Researcher: The target is a bacterial cupin domain-containing protein: MNTANLKDMVKGWFVGGFTPTAFSTQACEVAVKPYQAGDAEAAHYHKIATEVTLVLSGEVEMCGKTWGAGEIIVLEPGDITSFKALSDAVTVVVKVPGALNDKYLVEA

The starting binder is a nanobody, numbered sequentially along its chain: QVQLQESGGGLVQAGGSLRLSCAVSGISVSLLNVYWYRQAPGKQRELVAIIRRDGKLYYADSAKGRFTISRDNTKNTVYLQMDNLKPEDTAVYYCNAVSQFGEYWGQGTQVTVSS

Folding the sequences together gives this model.
């Protein structure tokens, strides 16, 4: 049995081919991401991975729309999104497959 | 096996138009997400436009209203129509394609817009 703590992970990423990780794999990447209201991430896209985001709690803005608890957003390769927490929020993110260096910013 | 070949670059006066082509061989263009990038001297490469295999389009703010990305499955080619060109559009333009089998790049084509 191996154990880890989410607090020791970088930006909530706890499964994937990165370090630190609770379980190293290239099959997927998994995160639980806590946010404070006003936190934001720049517009980006992936070339390889499908990104599935569940809003576990709170409200967020993605793809020009507001999403609340229980809602799931699926972004395919070439879909563009930004992110903004409209409240304190928690998301769960799964990327399939796990592709390192697969995040591309829209603007420099 | 898979190859991308850009063409259509050149020198043009401000306000003019160019059409870039990205000819694809070795795979059907219908299986690809295709990206146009550009890179000016001393600047980072930036995204210009996307055409997804499902036909969904994206344009960067600098391209909206002036550039049109399109695909011709019969010619296996993606186009970037560039209208009302400005000196700021001067760059090497790159075609990039991604499939489930890999990522492919063209060699780039120079676009120079004179004032």
């Amino acid at each position: 049995m191996n154990t880890a703590n989410l607090k020791d992970m970088v930006k909530g990423w706890f499964v994937g081919g990165f370090t630190p990780t609770a379980f190293s794999t290239q099959a997927c990447e998994v995160a639980v991401k806590p946010y404070q209201a006003g936190d934001a991430e720049a517009a980006h896209y992936h070339k390889i991975a499908t990104e599935v985001t569940l809003v576990l709690s709170g409200e967020v803005e993605m793809c020009g729309k507001t999403w609340g608890a229980g809602e799931i957003i699926v972004l395919e390769p070439g879909d563009i999104t930004s992110f903004k927490a409209l409240s304190d929020a928690v998301t769960v993110v799964v990327k399939v497959p796990g592709a390192l260096n697969d995040k591309y910013l829209v603007e420099a | 096996q898979v190859q991308l070949q850009e063409s259509g670059g050149g020198l043009v006066q401000a306000g003019g138009s160019l059409r870039l082509s990205c000819a694809v061989s070795g795979i059907s263009v219908s299986l690809l997400n295709v990206y146009w990038y550009r890179q000016a001297p001393g600047k980072q490469r930036e995204l210009v436009a996307i055409i997804r295999r499902d036909g969904k389009l994206y344009y960067a703010d600098s391209a909206k209203g002036r550039f049109t990305i399109s695909r011709d499955n019969t010619k296996n080619t993606v186009y970037l129509q560039m209208d009302n060109l400005k000196p700021e559009d001067t760059a090497v333009y790159y075609c990039n394609a991604v499939s489930q089998f890999g990522e492919y790049w063209g060699q780039g084509t120079q676009v120079t817009v004179s004032s």

Where do they meet?

Modeller: On target loops comprising Tyr45 to Ile48, Glu76 to Ile80 and Val106 to Ala108. Target Lys47 is surrounded by the binder's Tyr35, Tyr37, Asn96, Val98 and Glu103, while the binder's CDR2 faces Glu76, Asp79 and Ile80. All structures and binding effects here are computed, so they are plausible estimates rather than measurements.

Researcher: What happens with leucine in place of Asn33, tryptophan in place of Tyr35 and glutamine in place of Asn96?

Modeller: The modelled interaction gets much weaker, with no reliable pose. In the starting CDR1, Asn33 hydrogen-bonds to the backbone of target Pro77, and Tyr35 rests against target Tyr45 and Lys47. Asn96 in CDR3 hydrogen-bonds to that lysine. Leucine has no polar side chain and the other replacements are larger, but their effects cannot be separated.

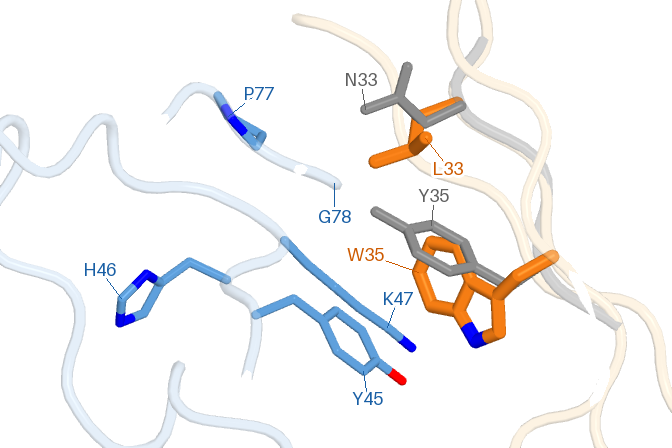
Tryptophan at 35 and leucine at 33, overlaid on the earlier pose near target Tyr45, Lys47 and Pro77, with old side chains gray, new ones orange and target residues blue. In every panel, a dashed line is a polar contact in that particular model; only those that persist from model to model count as bonds in the text.

Researcher: And asparagine in place of Arg52?

Modeller: This gives a much weaker modelled interaction and an uncertain placement. Arg52 in CDR2 forms salt bridges with target Glu76 and Asp79 and lies against Gly78. Short, neutral asparagine probably cannot satisfy that acidic patch.

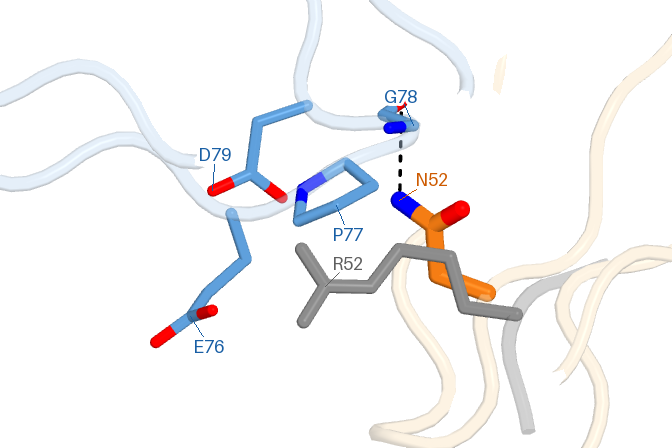
Asparagine at 52 with target Glu76 to Asp79.

Researcher: What about aspartate in place of Tyr35, serine in place of Arg52 and serine in place of Asn96?

Modeller: The modelled interaction weakens sharply, and no dependable pose emerges. The variant removes the ring beside target Tyr45, the charge facing Glu76 and Asp79, and the amide bonded to Lys47. Any of these could matter.

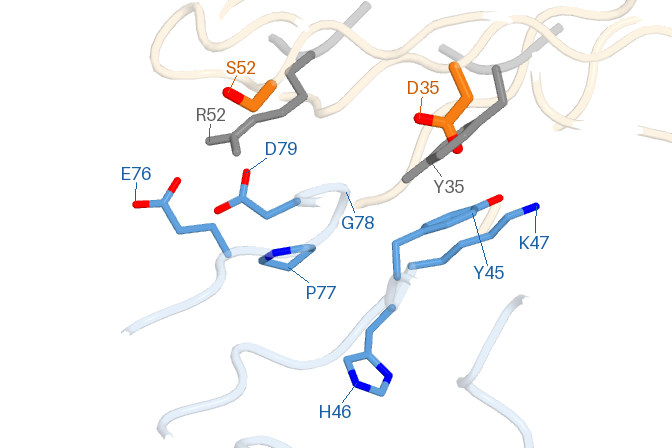
Aspartate at 35 and serine at 52 with target Tyr45, Lys47, Glu76 and Asp79.

Researcher: Serine in place of Tyr35, alone?

Modeller: Again the modelled interaction is far weaker, and the docking is uncertain. Tyrosine's ring offers a broad surface to target Tyr45 and the hydrocarbon stem of Lys47, which serine is presumably too small to supply.

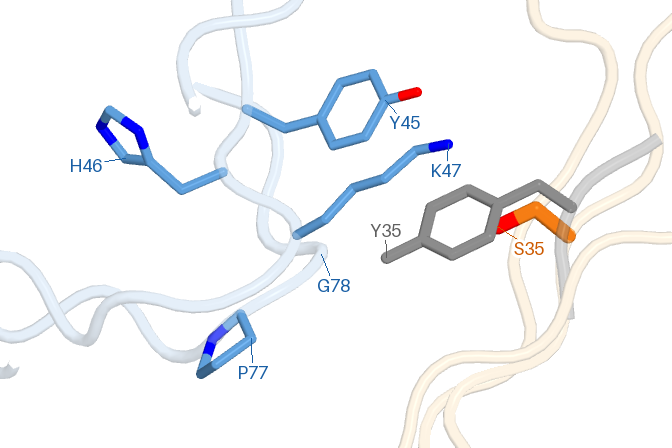
Serine at 35 with target Tyr45, His46 and Lys47.

Researcher: How about leucine in place of Tyr35, leucine in place of Ile50 and tryptophan in place of Arg52?

Modeller: The modelled interaction becomes much weaker, without a trustworthy pose. Ile50 in CDR2 normally touches target Ile80. Reshaping it while losing the tyrosine ring and arginine's salt bridges may be too much, though no single swap can be blamed.

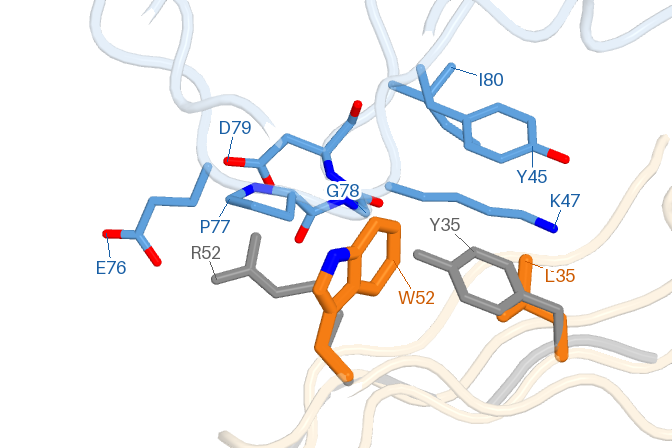
Tryptophan at 52 and leucine at 35, overlaid on the earlier pose near target Tyr45, Lys47, Glu76 and Asp79.

Researcher: What of threonine in place of Leu57, glutamine in place of Tyr58 and phenylalanine in place of Tyr59?

Modeller: The modelled interaction gets stronger, and this becomes the working design. Within CDR2, Tyr58 touches target Ile80 and Val106, whereas glutamine keeps only Ile80. Phe59 newly grazes Ile80, and neither residue at 57 makes a lasting contact. The binder's Ile50 gains contact with target Tyr45 and Gly78, and Arg52 settles against Glu76. The loop may seat better, but the credit belongs to the swaps as a group.

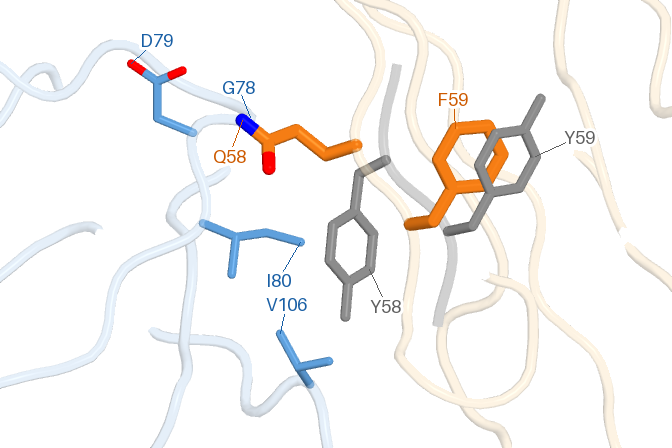
Glutamine at 58 and phenylalanine at 59 with target Asp79, Ile80 and Val106.

Researcher: Now asparagine in place of Gln58 and isoleucine in place of Glu103?

Modeller: The modelled interaction is much weaker, and the pose is unresolved. Asparagine may be too short to reach target Ile80 as glutamine does, and isoleucine cannot make the salt bridge from Glu103 in CDR3 to target Lys47.

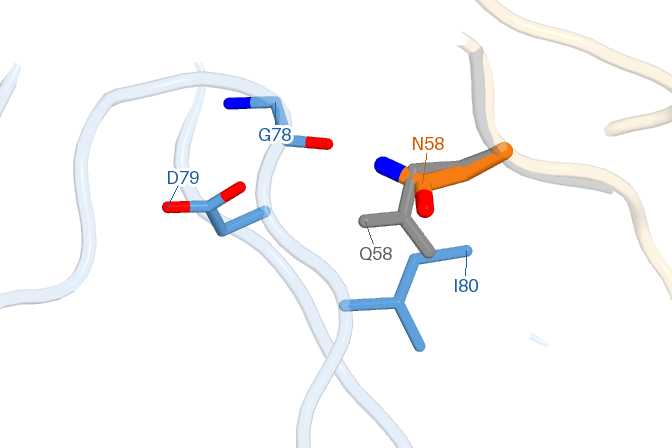
Asparagine at 58, overlaid on the earlier pose near target Gly78, Asp79 and Ile80.

Researcher: What does lysine in place of Arg52 do?

Modeller: It makes the modelled interaction stronger, so the working design takes it on. Lysine preserves the salt bridges to target Glu76 and Asp79 and the contact with Gly78, but lies against Asp79 instead of Glu76. Its slimmer tip may fit this loop better while delivering the same charge.

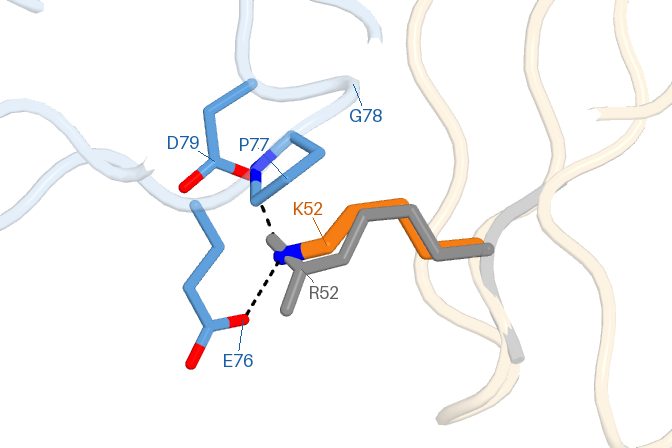
Lysine at 52 with target Glu76 to Asp79.

Researcher: And arginine in place of Tyr35, glycine in place of Phe59 and histidine in place of Val98?

Modeller: A far weaker modelled interaction results, with no settled pose. Tyr35 and CDR3's Val98 both flank target Lys47, where arginine could bring charge repulsion and histidine could crowd. Glycine also removes the light touch on target Ile80. Their shares are unknown.

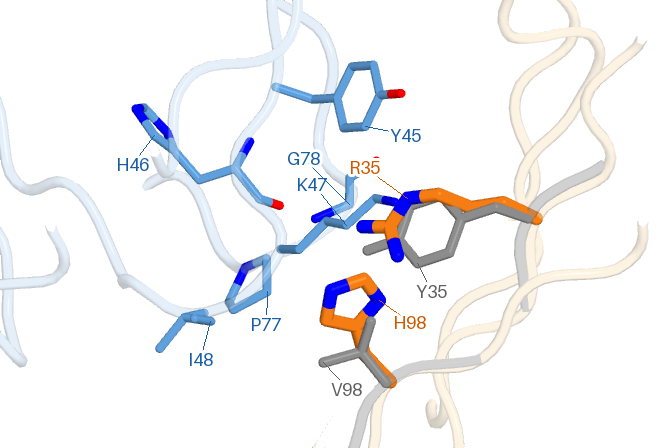
Arginine at 35 and histidine at 98, overlaid on the earlier pose near target Tyr45, Lys47 and Ile48.

Researcher: What about alanine in place of Val98?

Modeller: The modelled interaction is essentially unchanged, and the working design keeps valine. Alanine still touches target Lys47, so valine's extra methyl groups appear dispensable.

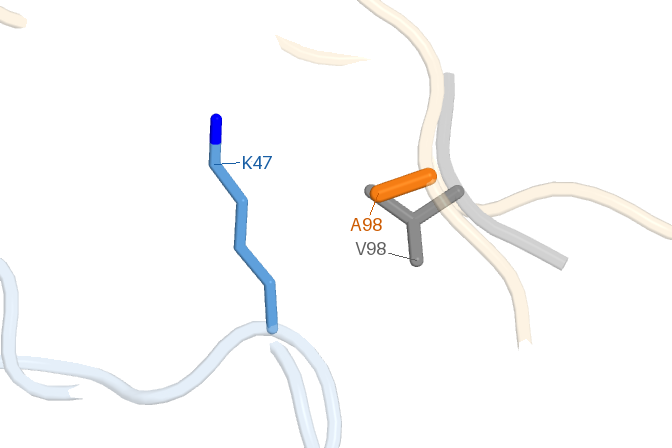
Alanine at 98 with target Lys47.

Researcher: Methionine in place of Asn33, leucine in place of Tyr35 and histidine in place of Lys52?

Modeller: Together they leave the modelled interaction much weaker. Methionine trades the hydrogen bond to target Pro77 for nonpolar contact with Lys47, Pro77 and Gly78. Leucine keeps Tyr45 but loses Lys47. Histidine hydrogen-bonds to the backbone of Pro77 and Gly78 but forms no salt bridge. The binder's Lys56 pairs with target Asp79, apparently without making up the loss.

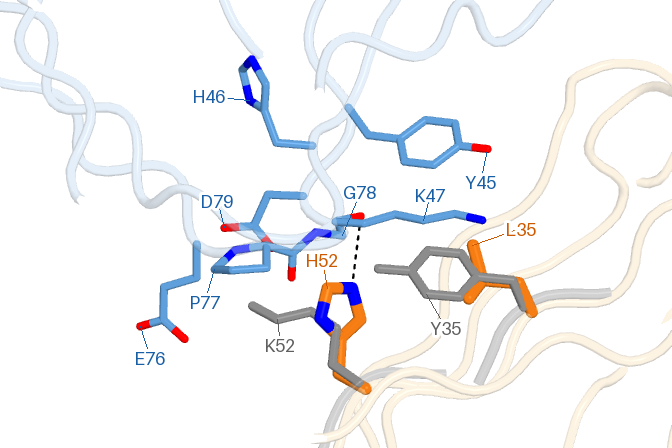
Histidine at 52 and leucine at 35 with target Tyr45, Lys47 and Glu76 to Asp79.

Researcher: How does isoleucine in place of Lys52 fare?

Modeller: The modelled interaction weakens greatly. Isoleucine only brushes target Pro77, the salt bridges from 52 vanish, and the binder's Asn33 loses its hydrogen bond. Lys56 again pairs with target Asp79, which suggests that a nearby charge cannot substitute for one at 52.

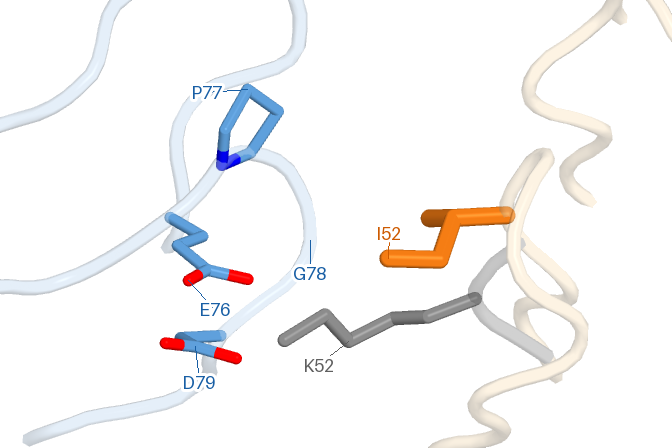
Isoleucine at 52 with target Glu76 to Asp79.

Researcher: And leucine in place of Lys52 with glutamate in place of Asn96?

Modeller: The modelled interaction is far weaker, with no credible placement. Glutamate could in principle turn asparagine's hydrogen bond to target Lys47 into a salt bridge, but leucine gives up the pairing with Glu76 and Asp79. Glutamate's own effect remains unknown.

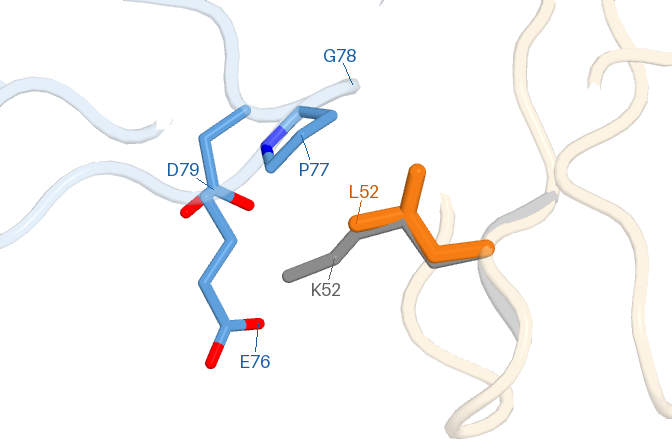
Leucine at 52, overlaid on the earlier pose near target Glu76 to Asp79.

Researcher: What about tryptophan in place of Glu103?

Modeller: That swap alone makes the modelled interaction much weaker and the pose uncertain. The likely cause is the lost salt bridge to target Lys47, although tryptophan's bulk may contribute.

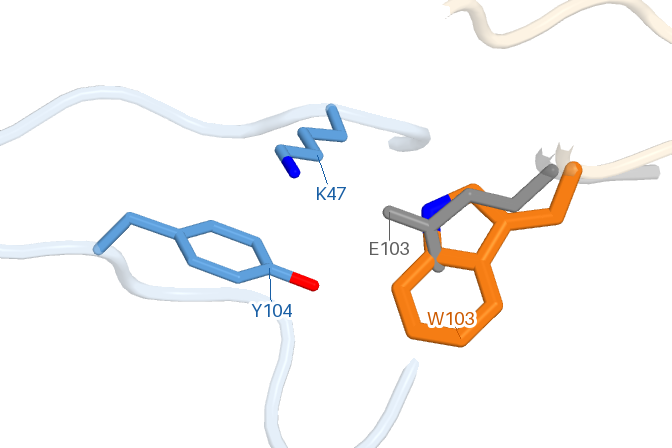
Tryptophan at 103, overlaid on the earlier pose near target Lys47 and Tyr104.

Researcher: Asparagine in place of Lys52, tyrosine in place of Gln58 and tyrosine in place of Phe59?

Modeller: The modelled interaction gets far weaker, and no pose is convincing. Besides the charge at 52, the variant gives up Gln58, which in the working design hydrogen-bonds to the backbone of target Ile80. It also adds a hydroxyl to the ring grazing Ile80. These effects are entangled.

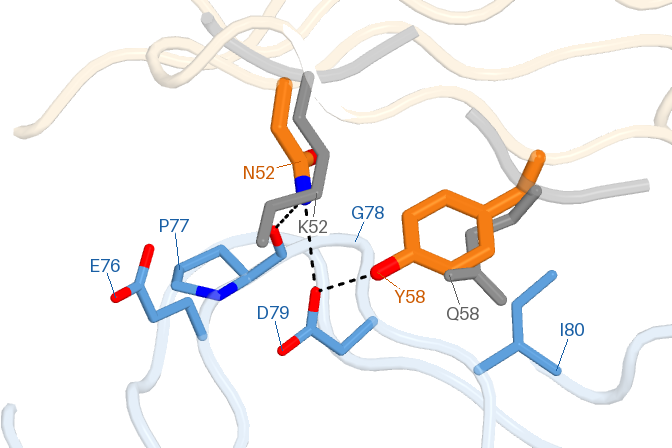
Asparagine at 52 and tyrosine at 58 with target Glu76 to Ile80.

Researcher: What if asparagine in place of Lys52 and tyrosine in place of Gln58 come with glycine in place of Gln100?

Modeller: Here too the modelled interaction is much weaker. Asparagine hydrogen-bonds to the backbone of target Gly78, and tyrosine to Asp79, but the salt bridges from 52 and the bond to Ile80's backbone disappear. The binder's Ile50 also leaves Gly78. Position 100 in CDR3 has no persistent contact either way. The new neutral bonds seem a poor exchange for the charge pairing.

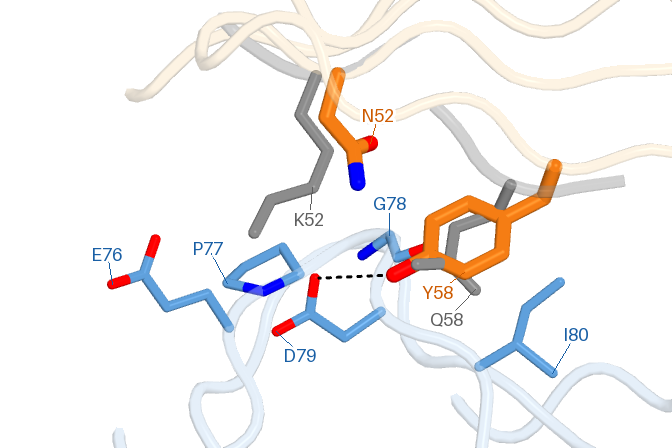
Asparagine at 52 and tyrosine at 58 beside target Glu76, Gly78, Asp79 and Ile80.

Researcher: How about tyrosine in place of Leu32 and alanine in place of Val98?

Modeller: The modelled interaction grows stronger, and both swaps enter the working design. Alanine still meets target Lys47. Since it makes little difference alone, the gain points to Tyr32 in CDR1, at least alongside alanine. The contacts do not explain why: neither residue at 32 steadily touches the target, and the binder's Tyr37 and Lys52 lose their close fit against target Lys47 and Gly78, respectively.

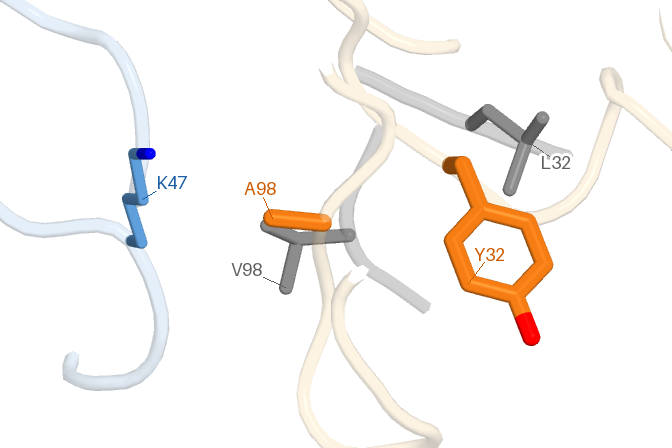
Alanine at 98 and tyrosine at 32, with target Lys47.

Researcher: And valine in place of Ile50, serine in place of Asp54 and tyrosine in place of Glu103?

Modeller: The modelled interaction turns much weaker, with no reliable docking. Serine removes a CDR2 negative charge near target Glu76, which might be expected to help. But valine trims the side chain touching target Tyr45, Gly78 and Ile80, and tyrosine forfeits the salt bridge to Lys47, so any benefit could be masked.

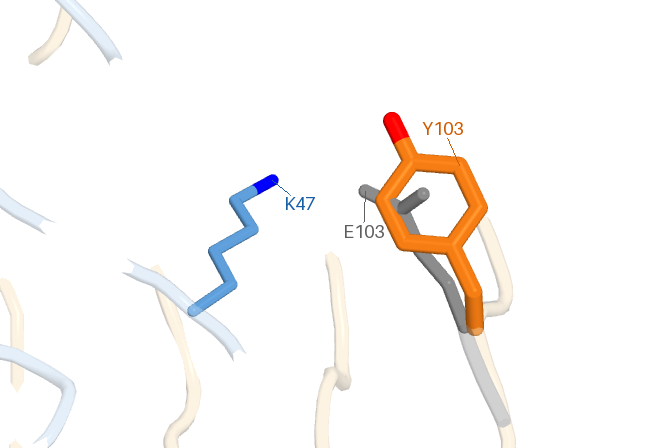
Tyrosine at 103, overlaid on the earlier pose near target Lys47.

Researcher: What about just asparagine in place of Lys52 and tyrosine in place of Gln58?

Modeller: The modelled interaction gets weaker. Asparagine rests on target Gly78 without lysine's salt bridges, and tyrosine touches Asp79 and Ile80 without glutamine's backbone bond. The binder's Lys56 pairs with Asp79, while Ile50 loses target Tyr45 and Gly78. CDR2 seems less well seated, and neither swap is kept.

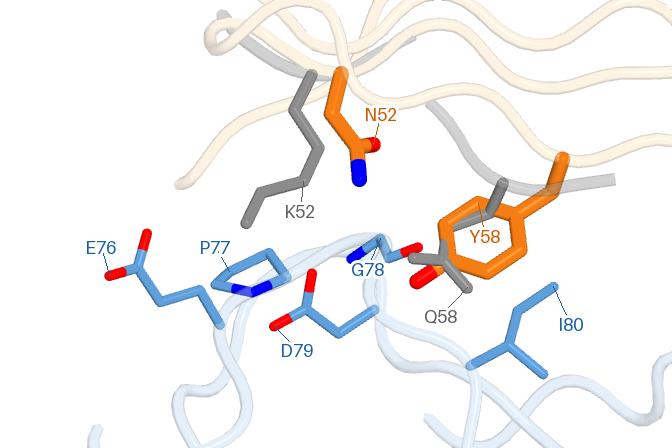
Asparagine at 52 and tyrosine at 58 near target Glu76 to Ile80.

Researcher: Which design comes out best overall?

Modeller: The one carrying Tyr32, Lys52, Thr57, Gln58, Phe59 and Ala98. Its modelled interaction is much stronger than the starting nanobody's, and its interface is predicted with confidence. Its sequence is: QVQLQESGGGLVQAGGSLRLSCAVSGISVSLYNVYWYRQAPGKQRELVAIIKRDGKTQFADSAKGRFTISRDNTKNTVYLQMDNLKPEDTAVYYCNAASQFGEYWGQGTQVTVSS

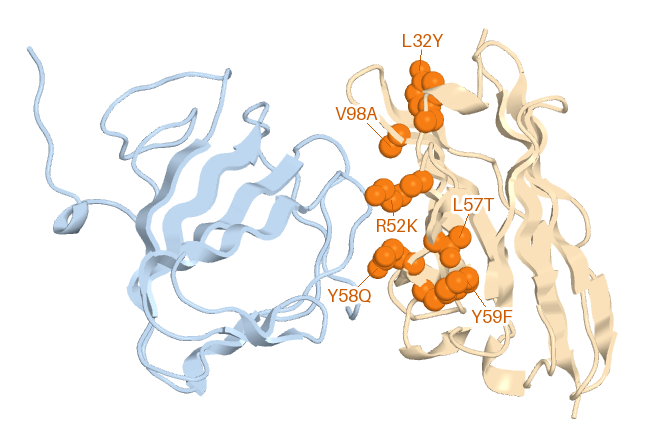
The whole final complex, with the target pale blue, the binder pale orange and side chains that differ from the start as orange spheres.

Researcher: What does this target want from a binder?

Modeller: The predictions favor a long, positive side chain at binder position 52, lysine ahead of arginine, facing target Glu76 and Asp79. Around target Lys47 they favor glutamate at 103 and tyrosine at 35, while valine or alanine serves at 98. Tyrosine at 32 seems to help indirectly.

The best design also has hydrogen bonds from Asn33 to target Pro77, from framework Tyr37 to Tyr45 and Lys47, from Asn96 to Lys47, and from Gln58 to Ile80. The binder's Leu47 and Ile50 give nonpolar cover to target Tyr45. None of these positions is tested alone.

The predictions argue against a neutral residue at 52, losing the ring at 35, or replacing the acid at 103 with a hydrophobic or aromatic side chain. The binder's Asp54 remains near target Glu76, and its Glu46 and Asp61 near Glu107, but whether relieving those like charges would help is still open.